# Side-chain substitutions in an antibody against YoeB

The starting design was an antibody Fv modelled against the endoribonuclease YoeB from Lactobacillales.

Target sequence: MSQWIIIPHKLVKRDDIPKLEQASLKEDFNEIVAILKENPYSRVRRMEKLNPKNREIYSMRINVQHRVVYTIDKKQKLVKIWSAWSHYEQRVPKK

Starting design: VH: QVQLQESGAELVRPGASVKLSCKASGYTYTSRRINWVKQRPGQGLEWIGNIYLGTGYTNYNQKFKDKATLTVDKSSNTAYIQLSSPTSEDSAVYYCTRLSDEDSYWGQGTTLTVSA VL: DIQLTQSPALMSASPGEKVTMTCSASSSVRNMYWYQQKPRSSPKPWIYLTSKLDSGVPARFSGSGSGTSYSLTISSMEAEDAATYYCQQMLRVPFTFGGGTKLELK

In silico complex, binder last:
Amino acid sequence: MSQWIIIPHKLVKRDDIPKLEQASLKEDFNEIVAILKENPYSRVRRMEKLNPKNREIYSMRINVQHRVVYTIDKKQKLVKIWSAWSHYEQRVPKK
Amino acid sequence: QVQLQESGAELVRPGASVKLSCKASGYTYTSRRINWVKQRPGQGLEWIGNIYLGTGYTNYNQKFKDKATLTVDKSSNTAYIQLSSPTSEDSAVYYCTRLSDEDSYWGQGTTLTVSA
Amino acid sequence: DIQLTQSPALMSASPGEKVTMTCSASSSVRNMYWYQQKPRSSPKPWIYLTSKLDSGVPARFSGSGSGTSYSLTISSMEAEDAATYYCQQMLRVPFTFGGGTKLELK
């Protein structure tokens, strides 16, 4: 019923989305965003919880090479997307 | 299993518009794009463009933007390429393909002959 | 546009010989894709993600490379390997192909 708010990291907007668009993968990304808006706990697109699992960082695959990496804030009902092309480690807060 | 079935060979006069089809069937969860590739006799492969079956969103090679129009019939999972004002340079085999980083598939090809 | 240059355009090999062909990109690409095409047939996916063999491809084939320089190697030529091989990049549209290397049995 009510949708989750999707907040991409600034580098997802600036760097990752243009590269996905150049590679003709933007619609795959848009499908994942739609899934996350509806239910970020969906187990589709090879959803995984990334190691170490206690950090609660999740991914869904765009293809073999690329994945959307995200975290979920239940209190604010929002999903932060940290990466969609580039490596995510430098973007996600420590802990 | 993913399959791409292309329409049959075509013989057309110069200037007579032609429309080729590619029906997609089978399971595919990683890519929903149909790409079109041209191959002239004895020559290499040229990417024309692609179309997203679900939305009709297209990407064109600039070389072909005034020659080719890509469309889709979502209800039948069929992609089309229409070639405007065909000339002898358009005589080629046209392939529809699913190009992806793992599970690429190619149709059998449709031969187009543009008679003089 | 990213241009791909394949070398050599034509080569021959006897059964048992090692075969290496190359694909050079005009700018850095992330991965290379290879296709085998025999006369009167559509191209067949052969190597994906630079080095991974597609289903049914014999183990004598390998792919390697990075950046702008990629290669396809056959460790020991067999008659069935005679074909034309194309490389392709999928980093960005237009998804360009190399001009092909025709491999003939000597």
């Amino acid at each position: 019923m009510s949708q989750w708010i999707i907040i991409p990291h600034k580098l997802v907007k600036r760097d990752d989305i243009p590269k996905l668009e150049q590679a003709s993968l933007k619609e795959d990304f848009n499908e994942i965003v739609a899934i996350l808006k509806e239910n970020p706990y969906s187990r589709v697109r090879r959803m995984e919880k990334l190691n170490p699992k206690n950090r609660e960082i999740y991914s869904m695959r765009i293809n073999v090479q690329h994945r959307v990496v995200y975290t979920i804030d239940k209190k604010q009902k929002l999903v932060k997307i940290w990466s969609a092309w580039s490596h995510y480690e430098q973007r996600v807060p420590k802990k | 299993q993913v399959q791409l079935q292309e329409s049959g060979a075509e013989l057309v006069r110069p200037g007579a518009s032609v429309k080729l089809s590619c029906k997609a069937s089978g399971y595919t969860y990683t890519s929903r794009r149909i790409n079109w590739v041209k191959q002239r006799p004895g020559q290499g492969l040229e990417w024309i463009g692609n179309i997203y079956l679900g939305t009709g969103y297209t990407n064109y090679n600039q070389k072909f933007k005034d020659k080719a129009t890509l469309t889709v019939d979502k209800s039948s999972n069929t992609a089309y390429i229409q070639l405007s004002s065909p000339t002898s340079e358009d005589s080629a085999v046209y392939y529809c393909t699913r190009l992806s980083d793992e599970d690429s598939y190619w149709g059998q090809g449709t031969t187009l002959t543009v008679s003089a | 546009d990213i241009q791909l240059t394949q070398s050599p355009a034509l080569m021959s090999a006897s059964p048992g010989e090692k075969v290496t062909m190359t694909c050079s990109a005009s700018s850095s690409v992330r991965n290379m894709y290879w296709y085998q095409q025999k006369p009167r047939s559509s191209p067949k996916p052969w190597i994906y993600l630079t080095s991974k063999l597609d289903s049914g491809v014999p183990a004598r084939f390998s792919g390697s490379g990075s950046g702008t320089s990629y290669s396809l190697t056959i460790s020991s030529m067999e008659a069935e390997d005679a074909a034309t091989y194309y490389c392709q990049q999928m980093l960005r549209v237009p998804f360009t192909f190399g001009g092909g290397t025709k491999l003939e049995l000597k």

All structures and changes in binding were predicted by computation, and none was checked by experiment. Numbering runs sequentially along each chain rather than following an antibody scheme.

The heavy chain faced an acidic target helix and its neighbouring loops. Heavy R32 and R33 formed salt bridges with target E31 and D28, respectively. Heavy Y52 and Y57 lay against target E27, and heavy Y52 also hydrogen-bonded to target E31. Heavy N50 and N59 bonded to target S24, while heavy D101 engaged the target loop from N63 to Q65. The light chain met target Q22 to S24, V64 to H66, and W85.

Each mutant was made from the working design, meaning the best design so far.

## Mutant 1

With light R30->W and L91->I, the binder was predicted to hold the target far less firmly. Light R30 had hydrogen-bonded to target H66, and light L91 had rested on target W85. Tryptophan lacks arginine's flexible polar reach, and isoleucine branches closer to the backbone than leucine. Either could have spoiled the fit, but no reliable pose emerged to distinguish them.

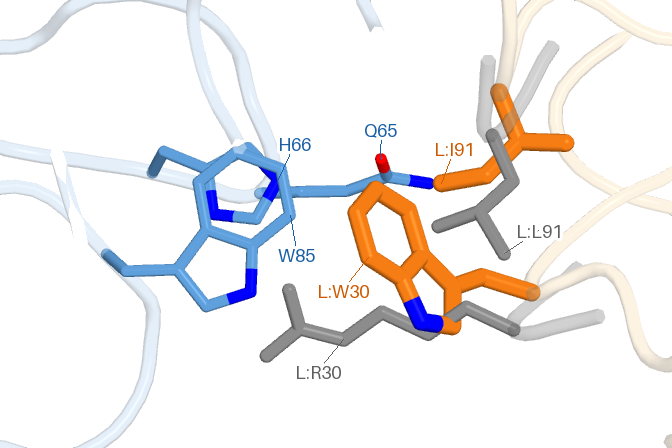
Light R30->W and L91->I near target Q65, H66 and W85, with old side chains gray, new ones orange and target residues blue. In every panel, a dashed line is a polar contact in that particular model; the description keeps to bonds found in a majority of the models.

## Mutant 2

There was reason to expect that heavy Y52->K and T55->N made binding much weaker. The complex could not be modelled with confidence. Lysine might seem suited to an acidic helix, but it replaced both the ring lying on target E27 and the hydroxyl available to target E31. Heavy T55 had only grazed target E27.

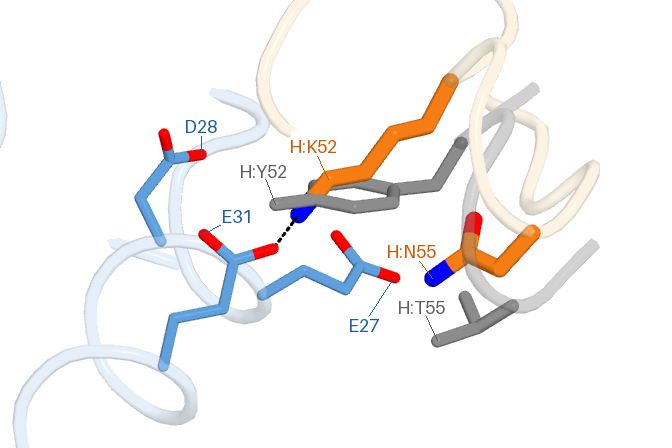
Heavy Y52->K and T55->N beside target E27, D28 and E31.

## Mutant 3

With heavy R32->M, heavy N59->R and light N31->H in place, predicted binding was far weaker than for the working design. Methionine could not keep the salt bridge to target E31, and larger side chains replaced the asparagines bonded to target S24 and Q65. Without a dependable pose, the cause remained open.

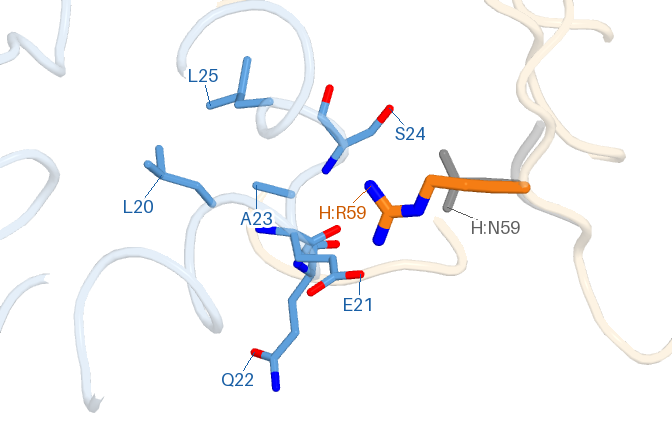
Heavy N59->R laid onto the earlier pose, beside target L20 to L25.

## Mutant 4

With heavy Y29->W, R32->N and Y57->W, the modelled binder held the target much less firmly. The tyrosines had lain against target R46 and E27, and the arginine had paired with target E31. Bulkier rings or the lost charge may have been responsible, although the mutant's placement was uncertain.

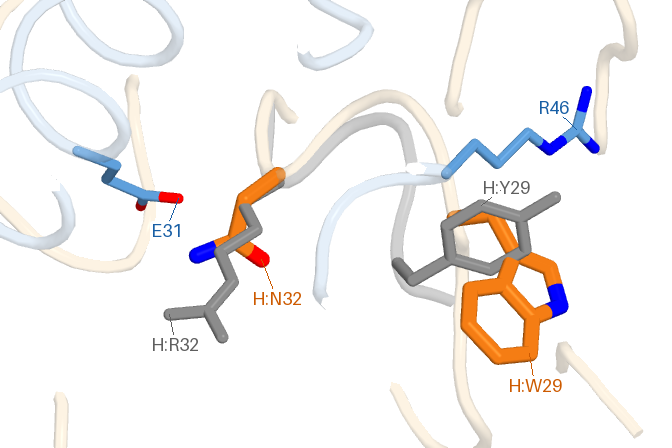
Heavy Y29->W and R32->N laid onto the earlier pose, near target E31 and R46.

## Mutant 5

Heavy Y52->W and E102->G were expected to weaken binding greatly. No convincing complex resulted. Tryptophan kept an aromatic surface but offered target E31 no hydroxyl. Glycine removed the side chain that had rested on target V64 and may also have loosened the heavy CDR3 loop.

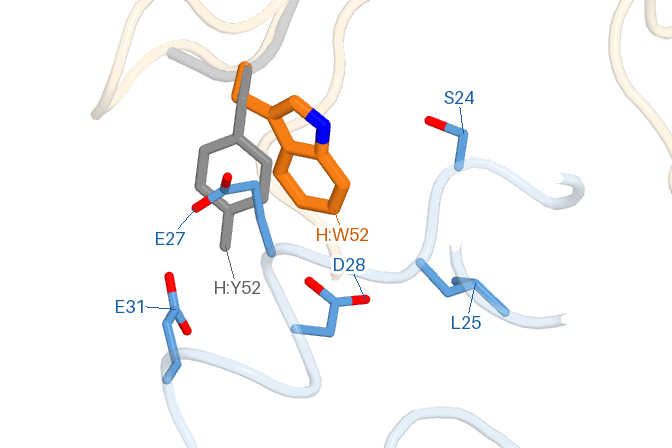
Heavy Y52->W laid onto the earlier pose, among target S24, L25, E27, D28 and E31.

## Mutant 6

With heavy R32->M, heavy D101->Q and light V93->Q in place, computed binding fell far below that of the working design. Heavy D101 had hydrogen-bonded to target N63 and Q65 and to the backbone of that loop, an arrangement that a longer, neutral glutamine might not reproduce. The charge facing target E31 also disappeared. Light V93 had bonded to target Q22 through its backbone, so the effect of its replacement was harder to judge, especially with no trustworthy pose.

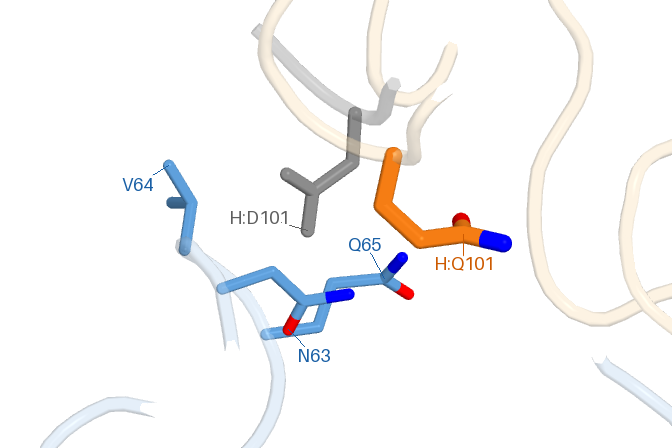
Heavy D101->Q laid onto the earlier pose, at target N63, V64 and Q65.

## Mutant 7

With heavy Y52->N and light R92->S, the binder was predicted to hold the target less firmly. Heavy N52 hydrogen-bonded to target E27 instead of E31, while light S92 still lay against target Q22. Salt bridges appeared elsewhere, to target E27 and R46, but heavy D101 lost a hydrogen bond to target Q65. The gains apparently did not compensate, perhaps because asparagine lacked tyrosine's reach.

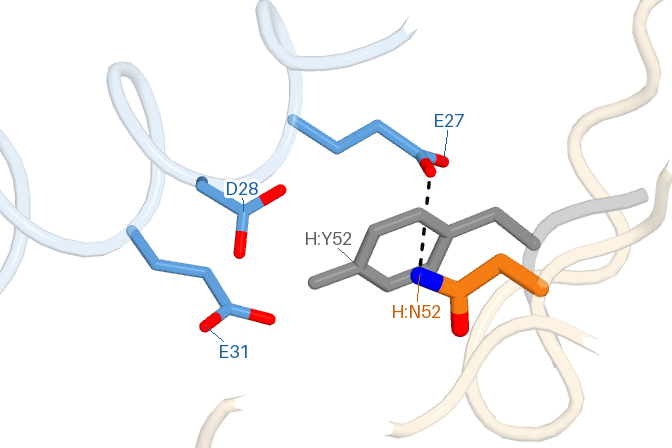
Heavy Y52->N beside target E27, D28 and E31.

## Mutant 8

There was reason to expect much weaker binding from heavy Y29->P with light Y33->K and L49->A. The tyrosines had hydrogen-bonded to target R46 and Q65, and the leucine had covered target V64 and Q65. Proline restricts the backbone, lysine adds charge and alanine offers little surface, so any might have contributed. The pose was unresolved, and the starting design remained the working design.

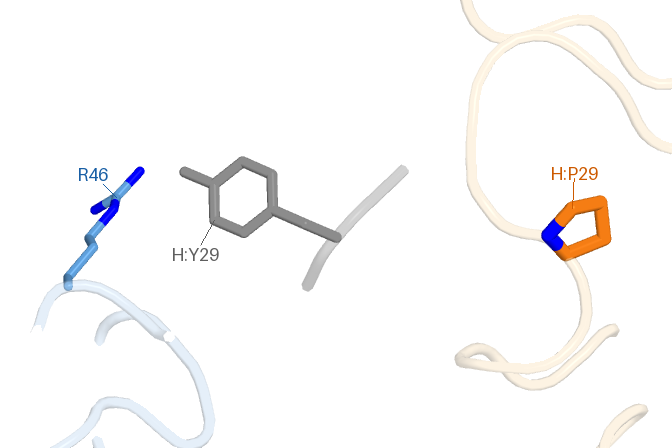
Heavy Y29->P laid onto the earlier pose, near target R46.

## Mutant 9

With heavy S100->F and light R30->D in place, predicted binding was stronger than for the working design. Light D30 hydrogen-bonded to target Q65, whereas arginine had bonded to target H66. Heavy F100 brushed target V64, where serine had made no lasting contact. A better polar match or added hydrophobic surface may have helped, even though heavy R32 lost its salt bridge and hydrogen bonds to target S24 were lost. Both substitutions were carried forward.

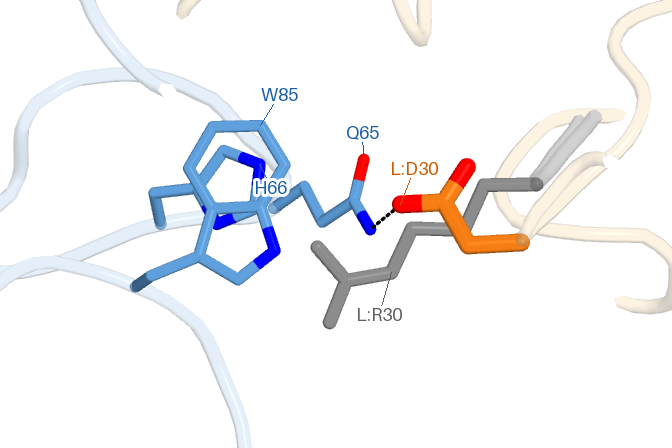
Light R30->D near target Q65, H66 and W85.

## Mutant 10

With heavy R32->K and Y57->K, the modelled binder held the target more firmly. Heavy K32 restored the salt bridge to target E31, and heavy K57 lay against target E27 as tyrosine had. Heavy R33 also regained its bond to the backbone of target S24. Lysines plausibly suited this acidic helix, although their separate effects were unknown. Both entered the working design.

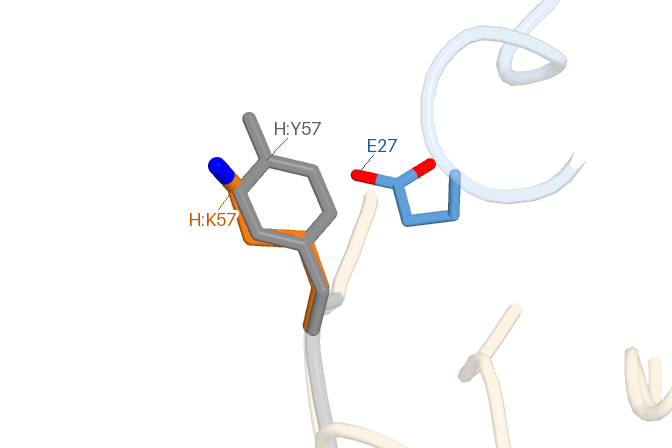
Heavy Y57->K beside target E27.

## Mutant 11

Heavy Y29->W and N59->E were expected to make binding neither stronger nor weaker. Tryptophan lay more fully against target R45 and R46, and glutamate kept asparagine's contact with target S24. Heavy T55 gained a hydrogen bond to target E27. The added contacts brought no clear net benefit, and neither substitution was kept.

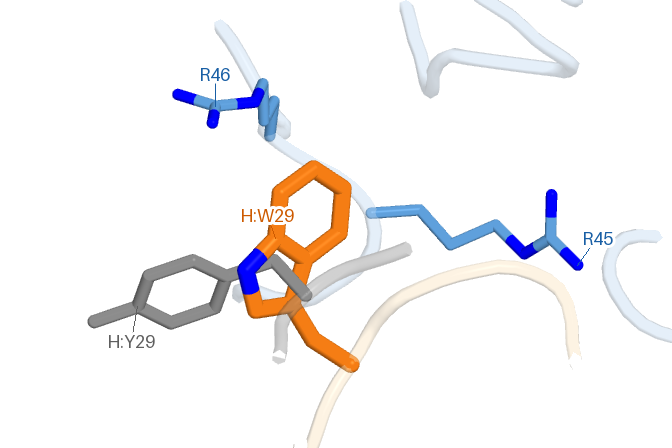
Heavy Y29->W beside target R45 and R46.

## Mutant 12

With heavy Y52->N and light D30->G in place, computed binding was far weaker than for the working design. Heavy N52 again bonded to target E27, giving up tyrosine's hydrogen bonds to target E31 and R45. Glycine removed the bond from light position 30 to target Q65. The result echoed mutant 7 and suggested that the tyrosine mattered, though the glycine could have shared the blame.

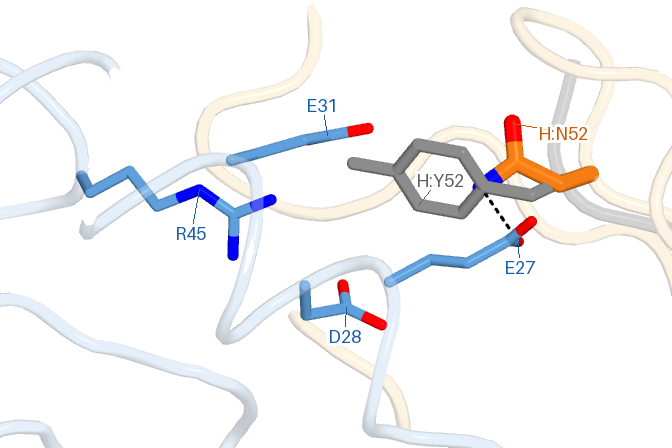
Heavy Y52->N among target E27, D28, E31 and R45.

## Mutant 13

With heavy F100->L and light N31->H and M90->L, the binder was predicted to hold the target about as firmly as before. Heavy L100 made fuller contact with target N63 and V64, as did light H31 with target Q65. Light L90, like methionine, only skimmed target A23. Loss of the backbone bond between heavy D101 and target V64 may have offset the closer packing. The working design was unchanged.

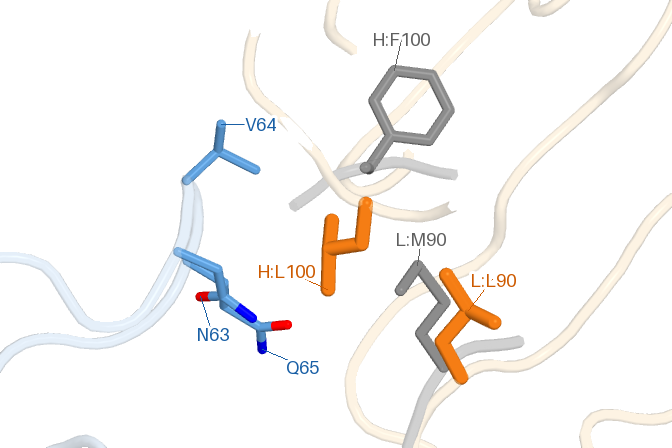
Heavy F100->L and light M90->L, shown with target N63, V64 and Q65.

## Mutant 14

There was reason to expect that heavy Y52->F with light L91->I and F95->R made binding much weaker. Heavy F52 still lay along the acidic helix but, lacking a hydroxyl, lost the bonds to target E31 and R45. Light I91 no longer rested on target W85, and light R95 exchanged packing against target A23 for a bond to its backbone. Heavy N50 and E102 also lost polar links to target S24 and R46. With so many changes, the hydroxyl could not be singled out.

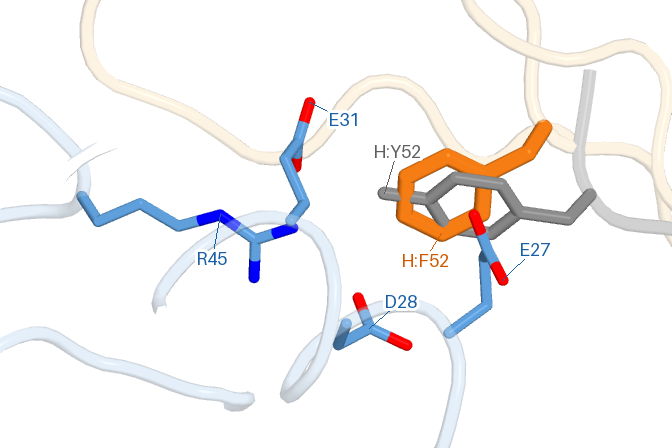
Heavy Y52->F among target E27, D28, E31 and R45.

## Mutant 15

With heavy N50->Y, heavy Y52->T and light L49->H in place, predicted binding dropped far below that of the working design. A large ring replaced the small amide bonded to target S24, threonine was probably too short to reach target E31, and a polar ring replaced the leucine against target Q65. No credible pose was available to test these explanations.

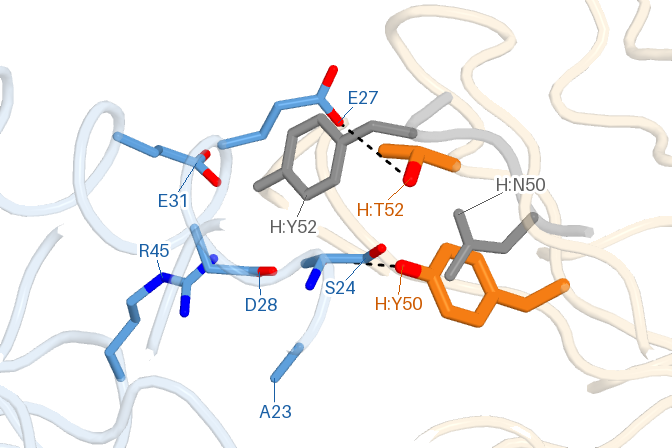
Heavy Y52->T and N50->Y near target A23, S24, E27, D28, E31 and R45.

## Mutant 16

With heavy G54->P, heavy N59->Y and light D54->T, the modelled binder held the target more firmly. Heavy Y59 kept the contact with target S24 and extended to target E27, adding packing and a hydrogen bond. Heavy R33 gained a salt bridge to target E27, although heavy K32 came near the like-charged target R45 and heavy Y52 lost its bond to that arginine.

Neither chain's position 54 touched the target steadily, before or after. The new tyrosine was therefore the most direct explanation, but proline might have helped by stiffening the loop. All three substitutions were carried forward.

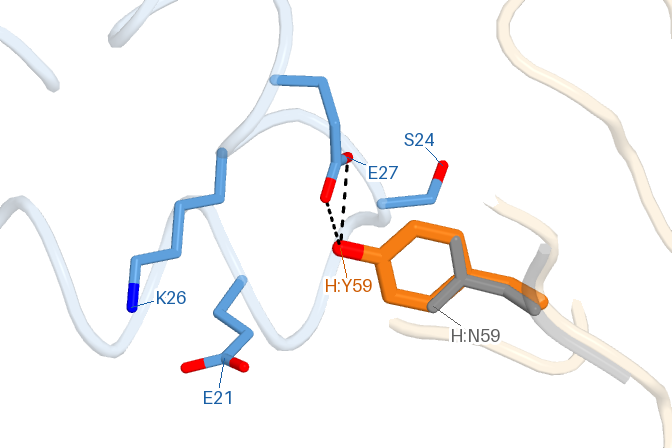
Heavy N59->Y near target E21, S24, K26 and E27.

## Mutant 17

Heavy D101->R and light R92->K were expected to make binding far weaker. Heavy D101 by then only grazed target V64. Arginine made fuller contact there but brought positive charge close to target R46 and R61. Since light K92 preserved the contact with target Q22, repulsion was the likelier cause.

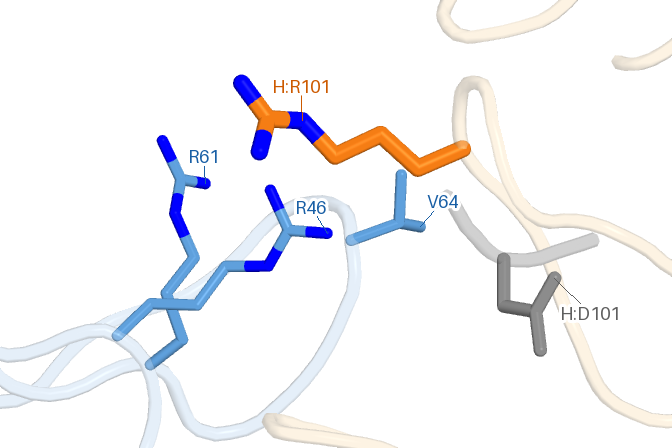
Heavy D101->R near target R46, R61 and V64, with the old binder laid onto the new pose.

## Mutant 18

With light N31->D and L91->T in place, computed binding was weaker than for the working design. Light D31 lost asparagine's faint contact with target Q65, and light T91 only brushed target W85 and nearby residues. Light D30 switched its hydrogen bond from target Q65 to W85. The smaller, more polar threonine probably covered the tryptophan less well, though adjacent aspartates might also have disturbed their loop. Neither substitution was kept.

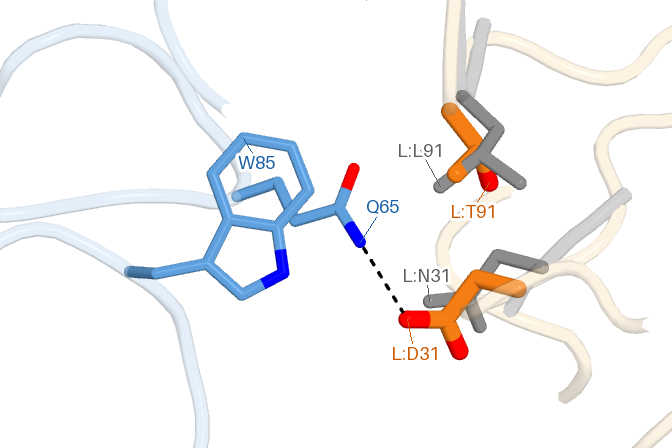
Light L91->T and N31->D near target Q65 and W85.

## The resulting design and the target's preferences

Mutant 16 was the best design overall, with predicted binding far stronger than at the start and a confidently modelled interface. It carried heavy R32->K, G54->P, Y57->K, N59->Y and S100->F, together with light R30->D and D54->T.

Final design: VH: QVQLQESGAELVRPGASVKLSCKASGYTYTSKRINWVKQRPGQGLEWIGNIYLPTGKTYYNQKFKDKATLTVDKSSNTAYIQLSSPTSEDSAVYYCTRLFDEDSYWGQGTTLTVSA VL: DIQLTQSPALMSASPGEKVTMTCSASSSVDNMYWYQQKPRSSPKPWIYLTSKLTSGVPARFSGSGSGTSYSLTISSMEAEDAATYYCQQMLRVPFTFGGGTKLELK

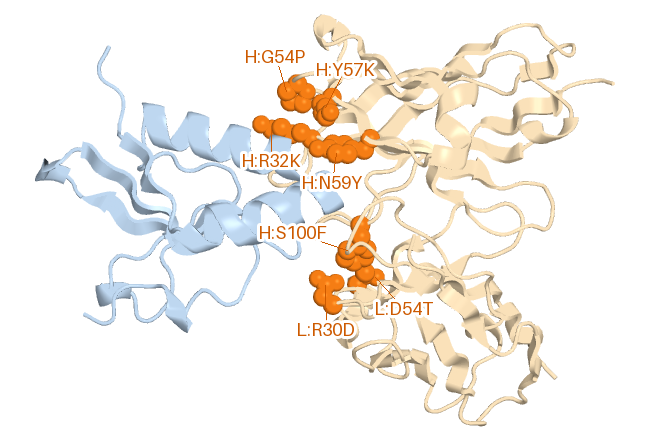
The final complex, with the target pale blue, the binder pale orange and side chains that differ from the start shown as orange spheres.

Because no substitution was tested alone, the preferences at each position remained inferences. Against target E27, D28 and E31, the predictions favored positive side chains at heavy 32, 33 and 57, with tyrosines at heavy 52 and 59 that could both pack and hydrogen-bond. The small amide of heavy N50 served target S24. Near target R46 and R61, the preferred charge reversed, favoring acidic residues at heavy 101 and 102.

On the light chain, the predictions favored hydrogen-bonding partners for target Q65 at light 30 and 33, leucines at light 49 and 91 against target Q65 and W85, and a hydrophobic ring at light 95 against target A23.

They argued against positive charge at heavy 101 and against replacing heavy Y52 or light L91. Every mutant that changed either of those two residues was predicted to bind less well, even when the replacement was chemically similar.